The target is ferredoxin from Rhodococcus.

Target sequence: MPTITYIQPDGEPVTVESEEGMSVMETATSNSVDGIIGECGGNASCGTCHVYVDLEWLDRLDSIGGAEEEMLEFVAEARESNSRLGCQIPLVDRISGISVTVPASQI

Starting binder, a 64-residue minibinder: NPRDPAVIKRRLKRILRAIRRGDDREEIRREIEYLYNLLASMSGEDAEDAMAILNFLIWLFRAR

Folding the sequences together gives this model.
Amino acid sequence: MPTITYIQPDGEPVTVESEEGMSVMETATSNSVDGIIGECGGNASCGTCHVYVDLEWLDRLDSIGGAEEEMLEFVAEARESNSRLGCQIPLVDRISGISVTVPASQI
Amino acid sequence: NPRDPAVIKRRLKRILRAIRRGDDREEIRREIEYLYNLLASMSGEDAEDAMAILNFLIWLFRAR
């Protein structure tokens, strides 16, 4: 079962187990991880599941799709080169142990 | 050209800033309505992506 660590704005790590194929956003909401809303349910239709992917893991992720690319310009905290929408990152064994940082705000 | 994706993106960003600043709500509503009608008359992936962003801004506007 893939695992993920969410680094909170205060630096606190929250590590949870997920299921193969469950997104970063779905895993966070299912485990009550603070700071990720996912209002639209995961279709890159809102900017409320923004995360910063630890650079060590960034190269292992699939390329950003066009819709995600555009929505990232509308997220509450500044978009950086390692910004992704959590609904667009399926957790699979190949990236088990991935670390993401939760922005201070999603709104 | 009001249908240029770059022009539409700039208008979407203006709406976002207006919502965050707490600008006059009727003015924001009129801008949203204008873009909604414009985008509804368009087709293609760029128009679909812009509409998704506008729907998010509508949600944000109502939440504030």

All structures and binding changes described here are predicted by computation, not measured.

## Variant 1: L12K and K13T

In the binder's first helix, L12 and K13 both rest against target F74, and K13 also forms a salt bridge with target E73. Together, L12K and K13T are predicted to destabilize the complex. The variant has no reliable pose, so its contacts are unknown. Putting a charge beside an aromatic ring and removing a salt bridge could each be costly. The starting design remains the current lead.

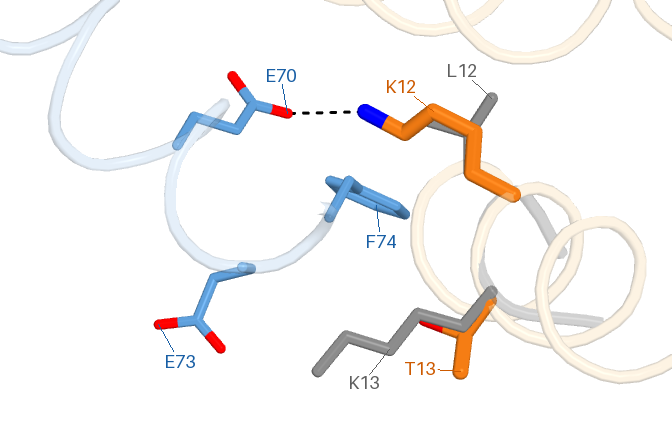
L12K and K13T near target E70, E73 and F74, with old side chains gray, new ones orange and target residues blue. The close-ups each come from a single predicted structure, whose polar contacts are dashed; the text goes by what most predictions agree on, which may be fewer bonds.

## Variant 2: L12D and K13V

The same binder pair, which covers target F74 and engages E73, now becomes aspartate and valine. This variant shows much poorer predicted binding. Again, no pose can be trusted. Aspartate probably suits neither the nonpolar ring nor the acidic residues around it, and valine cannot pair with a glutamate.

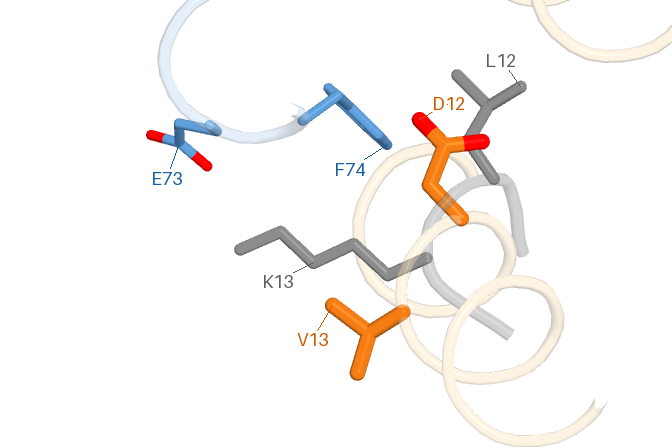
L12D and K13V, laid onto the earlier design's pose, beside target E73 and F74.

## Variant 3: D49N

Binder D49, in the third helix, lies against target A67. After D49N, the modelled interface is plausibly more stable, and this variant becomes the current lead. N49 keeps the A67 contact. Asparagine is about the size of aspartate but neutral, so the likely benefit is less repulsion from the acidic target helix that carries E70.

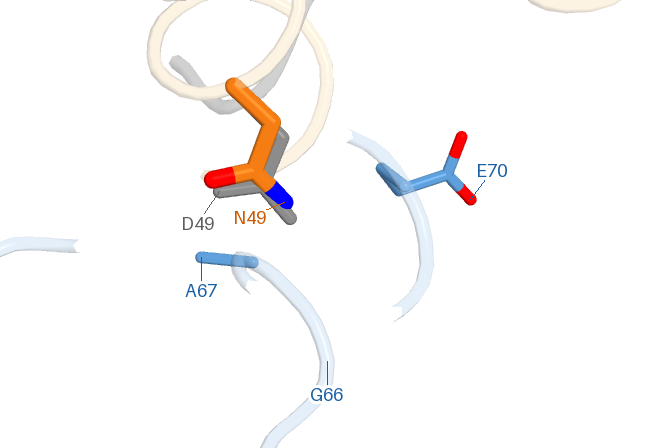
D49N beside target G66, A67 and E70.

## Variant 4: K9N and I53K

In the current lead, binder K9 forms a salt bridge with target E73, while I53 sits against E70, M71 and F74. The predicted outcome of K9N with I53K is a greatly destabilized complex.

N9 only grazes F74. K53 pairs with E70 and still meets F74, but loses M71. Elsewhere, binder L57 reaches F74, while N49 leaves A67 and F56 leaves M71. The new salt bridge apparently cannot make up for the lost one and the disturbed nonpolar packing.

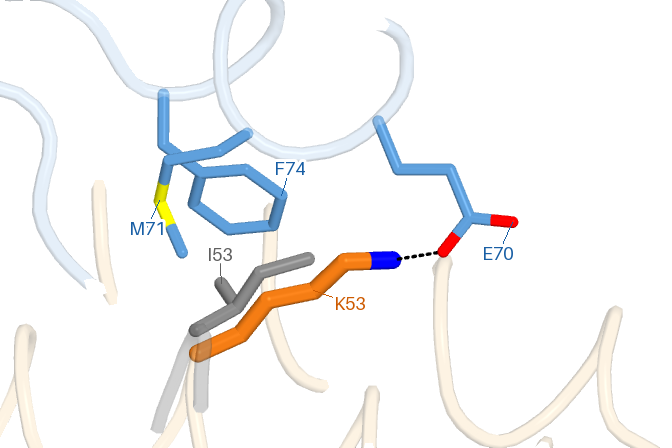
I53K among target E70, M71 and F74.

## Variant 5: L16A and R20A

Binder L16 touches target F74. One helical turn along, R20 lies on target A76 and hydrogen-bonds to the backbone of V75 and A76. The double alanine variant shows poorer predicted binding. A16 still meets F74, but A20 has no lasting target contact. The missing hydrogen bonds are a plausible cause, though both side chains shrink at once.

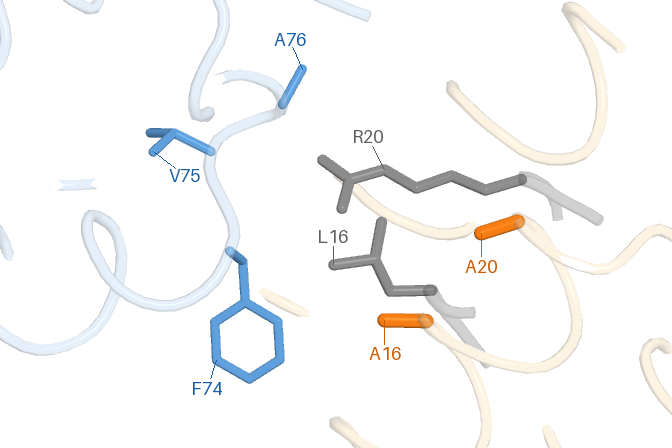
L16A and R20A near target F74, V75 and A76.

## Variant 6: K9E and R20Y

These substitutions replace binder K9, the partner of target E73, and R20, which holds the backbone of V75 and A76. The modelled interface after K9E and R20Y is plausibly much less stable.

E9 just brushes F74, and Y20 finds no steady partner. Binder N49 gains packing and a hydrogen bond with target E70, but binder D46 also comes close to that like charge. Losing two positive side chains and adding a negative one probably works against so acidic a surface.

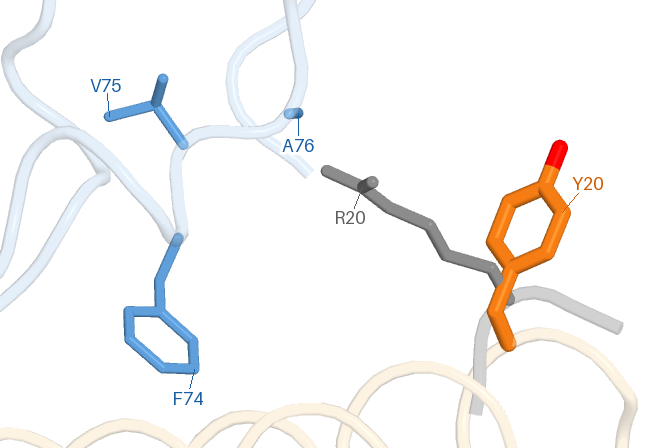
R20Y near target F74, V75 and A76.

## Variant 7: L60R

Binder L60, late in the third helix, packs against I107, the target's last residue. L60R is predicted to destabilize the complex.

R60 retains I107, reaches A76 and hydrogen-bonds to the backbone of F74. Binder L57 gains contact with F74, and F56 gains V75 but loses C46. New contacts need not mean a better design: arginine may be costly to bury here, or may shift F56 from a better position.

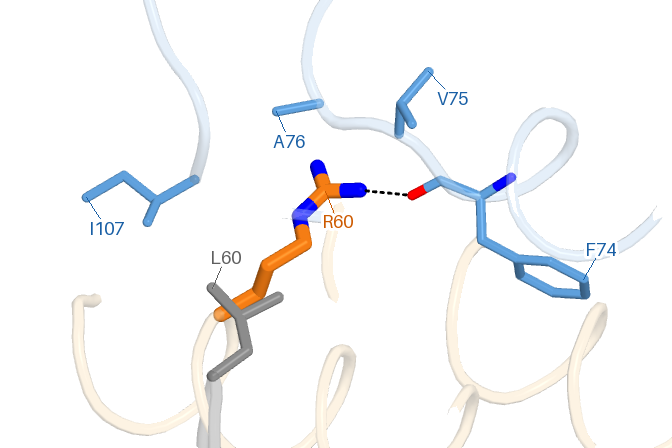
L60R among target F74, V75, A76 and I107.

## Variant 8: K9M and K13M

Binder K9 and K13 both form salt bridges with target E73, and K13 also touches F74. The K9M and K13M variant shows poorer binding in the prediction. Both methionines lie on F74, the salt bridges are gone, and binder D46 approaches the like charge of target E70. Methionine offers lysine's long nonpolar stem without its charge, which suggests that the charge matters in at least one of these positions.

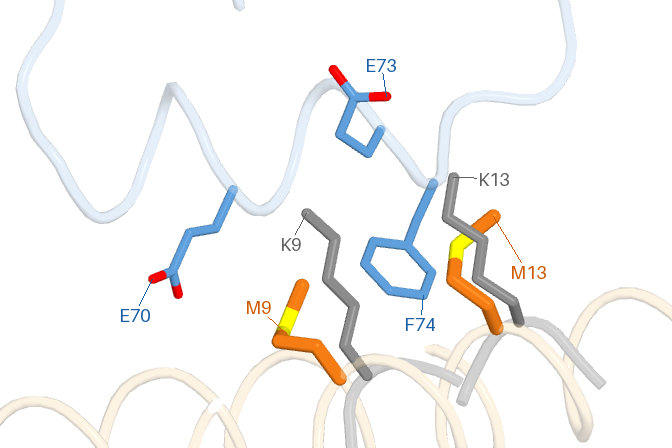
K9M and K13M near target E70, E73 and F74.

## Variant 9: L12F and R20Q

Binder L12 packs against target F74, and R20 bonds to the backbone of V75 and A76. With L12F and R20Q, the predicted interface is plausibly far less stable. F12 still contacts F74, whereas Q20 loses the hydrogen bonds and scarcely reaches A76. Glutamine may be too short and the added ring too bulky, but their effects cannot be separated.

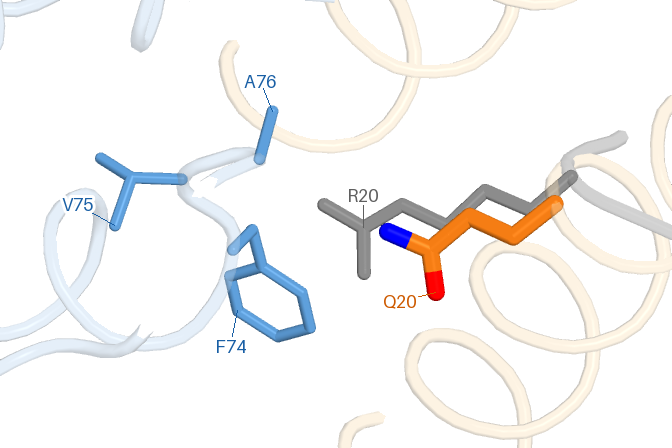
R20Q near target F74, V75 and A76.

## Variant 10: I53W and F56E

Binder I53 rests on target E70, M71 and F74, while F56 covers M71 and the loop residues C46, G47 and T48. I53W with F56E strongly destabilizes the modelled complex, and no dependable pose emerges. Tryptophan may crowd the center of the interface, and glutamate would put a charge where a nonpolar ring fits.

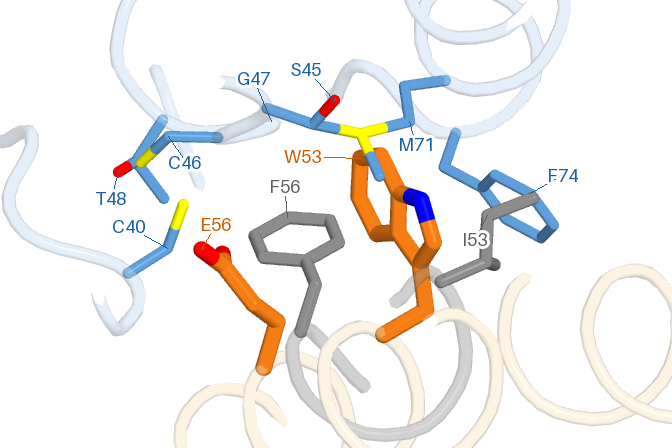
I53W and F56E near target C46, G47, T48, M71 and F74.

## Variant 11: L16N and R64K

Binder L16 contacts target F74, and the terminal R64 makes only glancing contact with target I107. The L16N and R64K variant shows better predicted binding and becomes the current lead.

N16 still touches F74, K64 remains marginal, and binder R20 now hydrogen-bonds to the backbone of F74. That bond may help, but neither substitution can be credited alone. Position 16 evidently accepts a small polar residue.

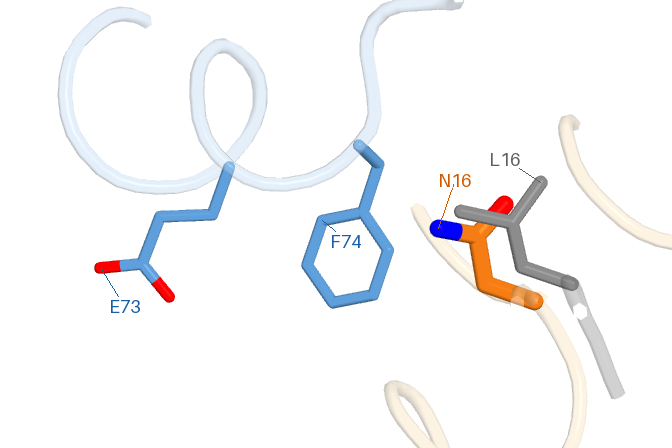
L16N beside target E73 and F74.

## Variant 12: K13N and L57Q

Binder K13 lies against target E73 and F74 and forms a salt bridge with E73, while L57 only skims F74. After K13N and L57Q, the modelled interface is plausibly much less stable. N13 keeps F74 but loses E73, and Q57 still only skims the ring. The lost salt bridge is a likely contributor, and a polar residue at 57 might also disturb the binder's own packing.

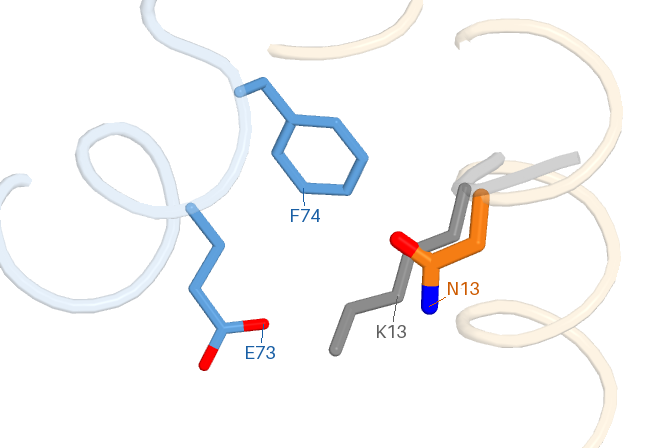
K13N beside target E73 and F74.

## Variant 13: R20S

In the current lead, binder R20 hydrogen-bonds to the backbone of target F74 and rests on A76. The predicted outcome of R20S is a destabilized complex. S20 makes no consistent target contact. This single substitution shows that the arginine matters, probably because it is long enough to deliver a hydrogen bond that serine cannot.

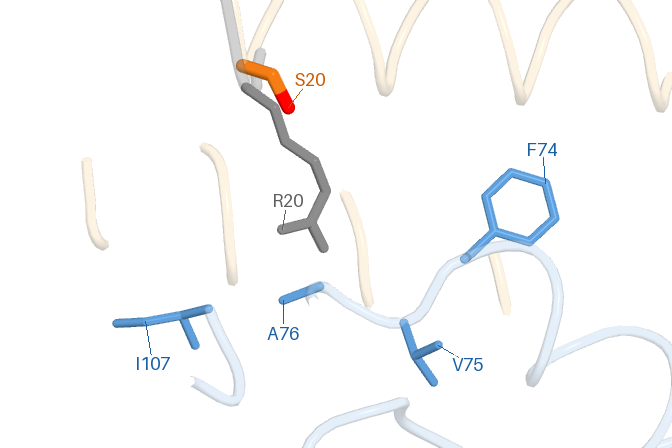
R20S near target F74, V75, A76 and I107.

## Variant 14: R20Y

Binder R20, with its hold on the target's F74 backbone and A76, now becomes tyrosine with no accompanying change. The R20Y variant shows poorer predicted binding. Y20 packs against target I107 and gives up both of arginine's contacts. Size alone seems insufficient, as the ring lacks arginine's flexible, positively charged hydrogen-bonding tip.

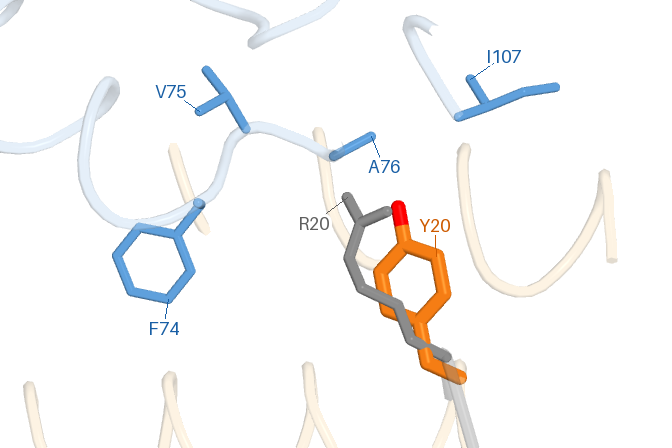
R20Y near target F74, V75, A76 and I107.

## Variant 15: I53L and L60D

Binder I53 contacts target E70, M71 and F74, and L60 contacts I107. The interface after I53L and L60D is plausibly far less stable in the prediction, which yields no trustworthy pose. Aspartate against nonpolar I107 is the more obvious mismatch, consistent with the setback from arginine at 60. Leucine's different branching at 53 could also contribute.

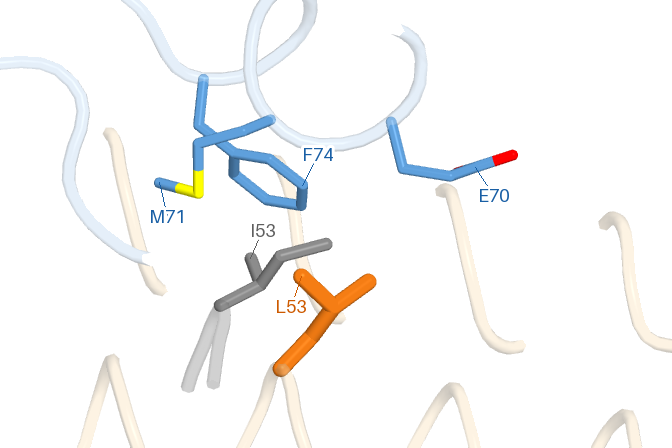
I53L among target E70, M71 and F74.

## Variant 16: R20Y and W59H

Binder R20 engages target F74 and A76. W59 hydrogen-bonds to target E39 and packs against E39, T48 and I107. R20Y with W59H is predicted to destabilize the complex severely.

Y20 barely reaches A76 and I107, and H59 keeps only I107. The setback exceeds that of R20Y alone on the same lead, which points to an added cost from W59H. Histidine's smaller ring probably cannot span the site as tryptophan does.

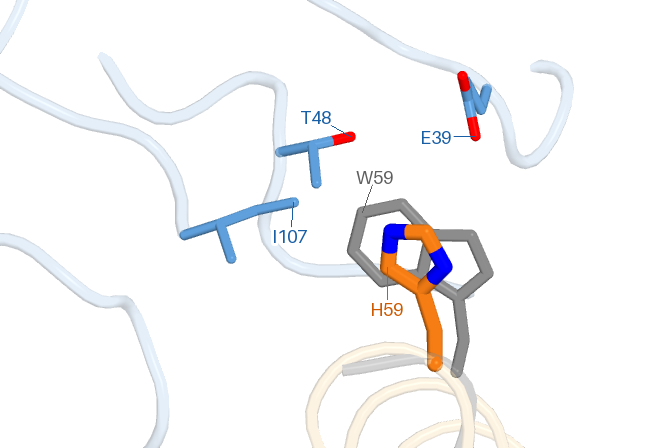
W59H near target E39, T48 and I107.

## Variant 17: L12Y and N16R

Binder L12 and N16 both lie against target F74. The L12Y and N16R variant shows much poorer predicted binding. Its pose is too uncertain to reveal contacts. Two larger side chains may crowd F74, an idea consistent with the setback when phenylalanine occupies position 12, though that variant also carries a second substitution.

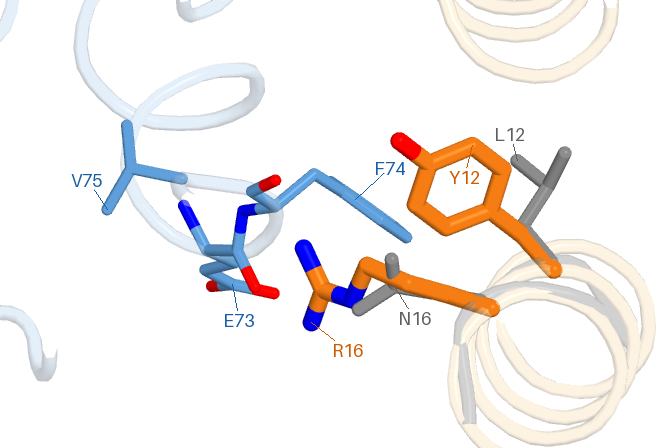
L12Y and N16R, laid onto the earlier design's pose, near target E73, F74 and V75.

## Variant 18: D23G and A63L

Neither binder D23, in a loop, nor A63, at the end of the third helix, has a steady target contact. After D23G and A63L, the modelled interface is plausibly more stable, making this variant the current lead.

L63 now packs against target I107, G23 still has no lasting contact, and binder K9 loses its salt bridge with E73. Extra nonpolar cover for I107 is a likely benefit, although glycine may also help by easing the loop or removing a negative charge.

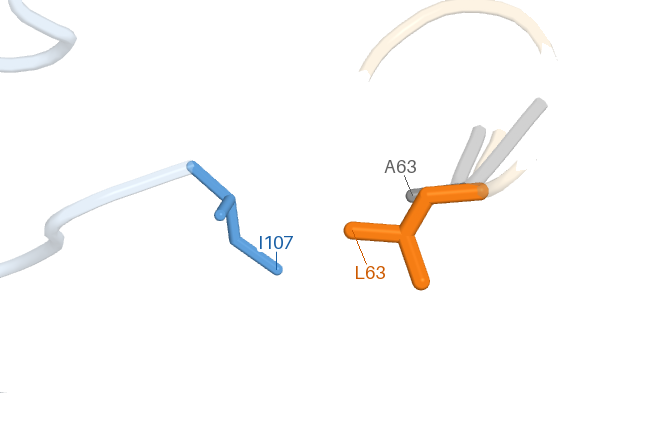
A63L beside target I107.

## Variant 19: L35V

Binder L35, in the second helix, has no regular contact with the target. L35V leaves the predicted complex about as stable as before, so the current lead stays. V35 likewise makes no steady contact, and a modest nonpolar change away from the interface would be expected to matter little.

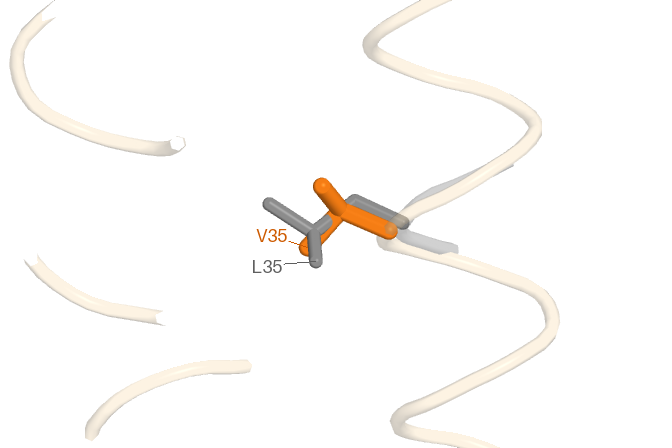
L35V, with no target residue close enough to be drawn.

## What the target wants from a binder

The best design is variant 18, which carries D49N, L16N, R64K, D23G and A63L. Its modelled interface is confident, and its predicted binding is far better than that of the starting design.

Final binder sequence: NPRDPAVIKRRLKRINRAIRRGGDREEIRREIEYLYNLLASMSGEDAENAMAILNFLIWLFRLK

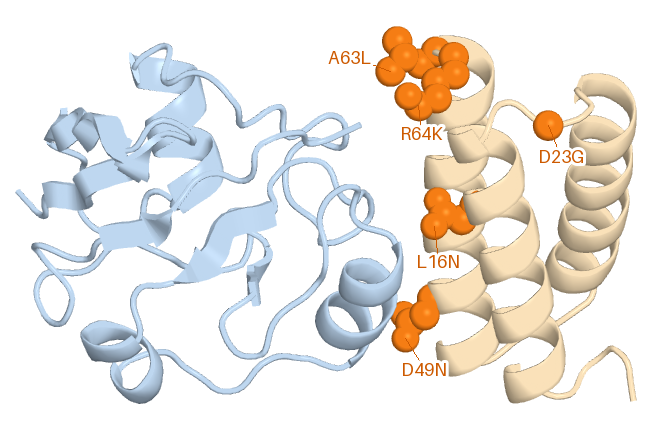
The final complex, with the target pale blue, the binder pale orange and side chains that differ from the start as orange spheres.

The predictions favor a nonpolar center around target M71 and F74, supplied by binder L12, I53 and F56, with F56 also covering target C46 to T48. These three are changed only in paired substitutions, so their individual requirements are less certain. Binder N16 also touches F74, where a small polar side chain is accepted. Toward the end of the third helix, the favored residues are tryptophan at 59, reaching target E39, T48 and I107, and leucines at 60 and 63 against I107.

Along the target's acidic helix, the predictions favor positive or neutral partners: binder K9 pairs with E70, K13 pairs with E73, and N49 is preferred to aspartate beside A67. Position 20 does best with arginine, which reaches the target's F74 backbone and A76.

The changes to avoid, by these predictions, are charges at binder positions 12, 53, 56 and 60, bulkier residues crowding target F74, and acidic residues facing E70 or E73. Removing the two lysines, R20 or W59 is also disfavored, and a new contact elsewhere is no assurance that the loss is repaid.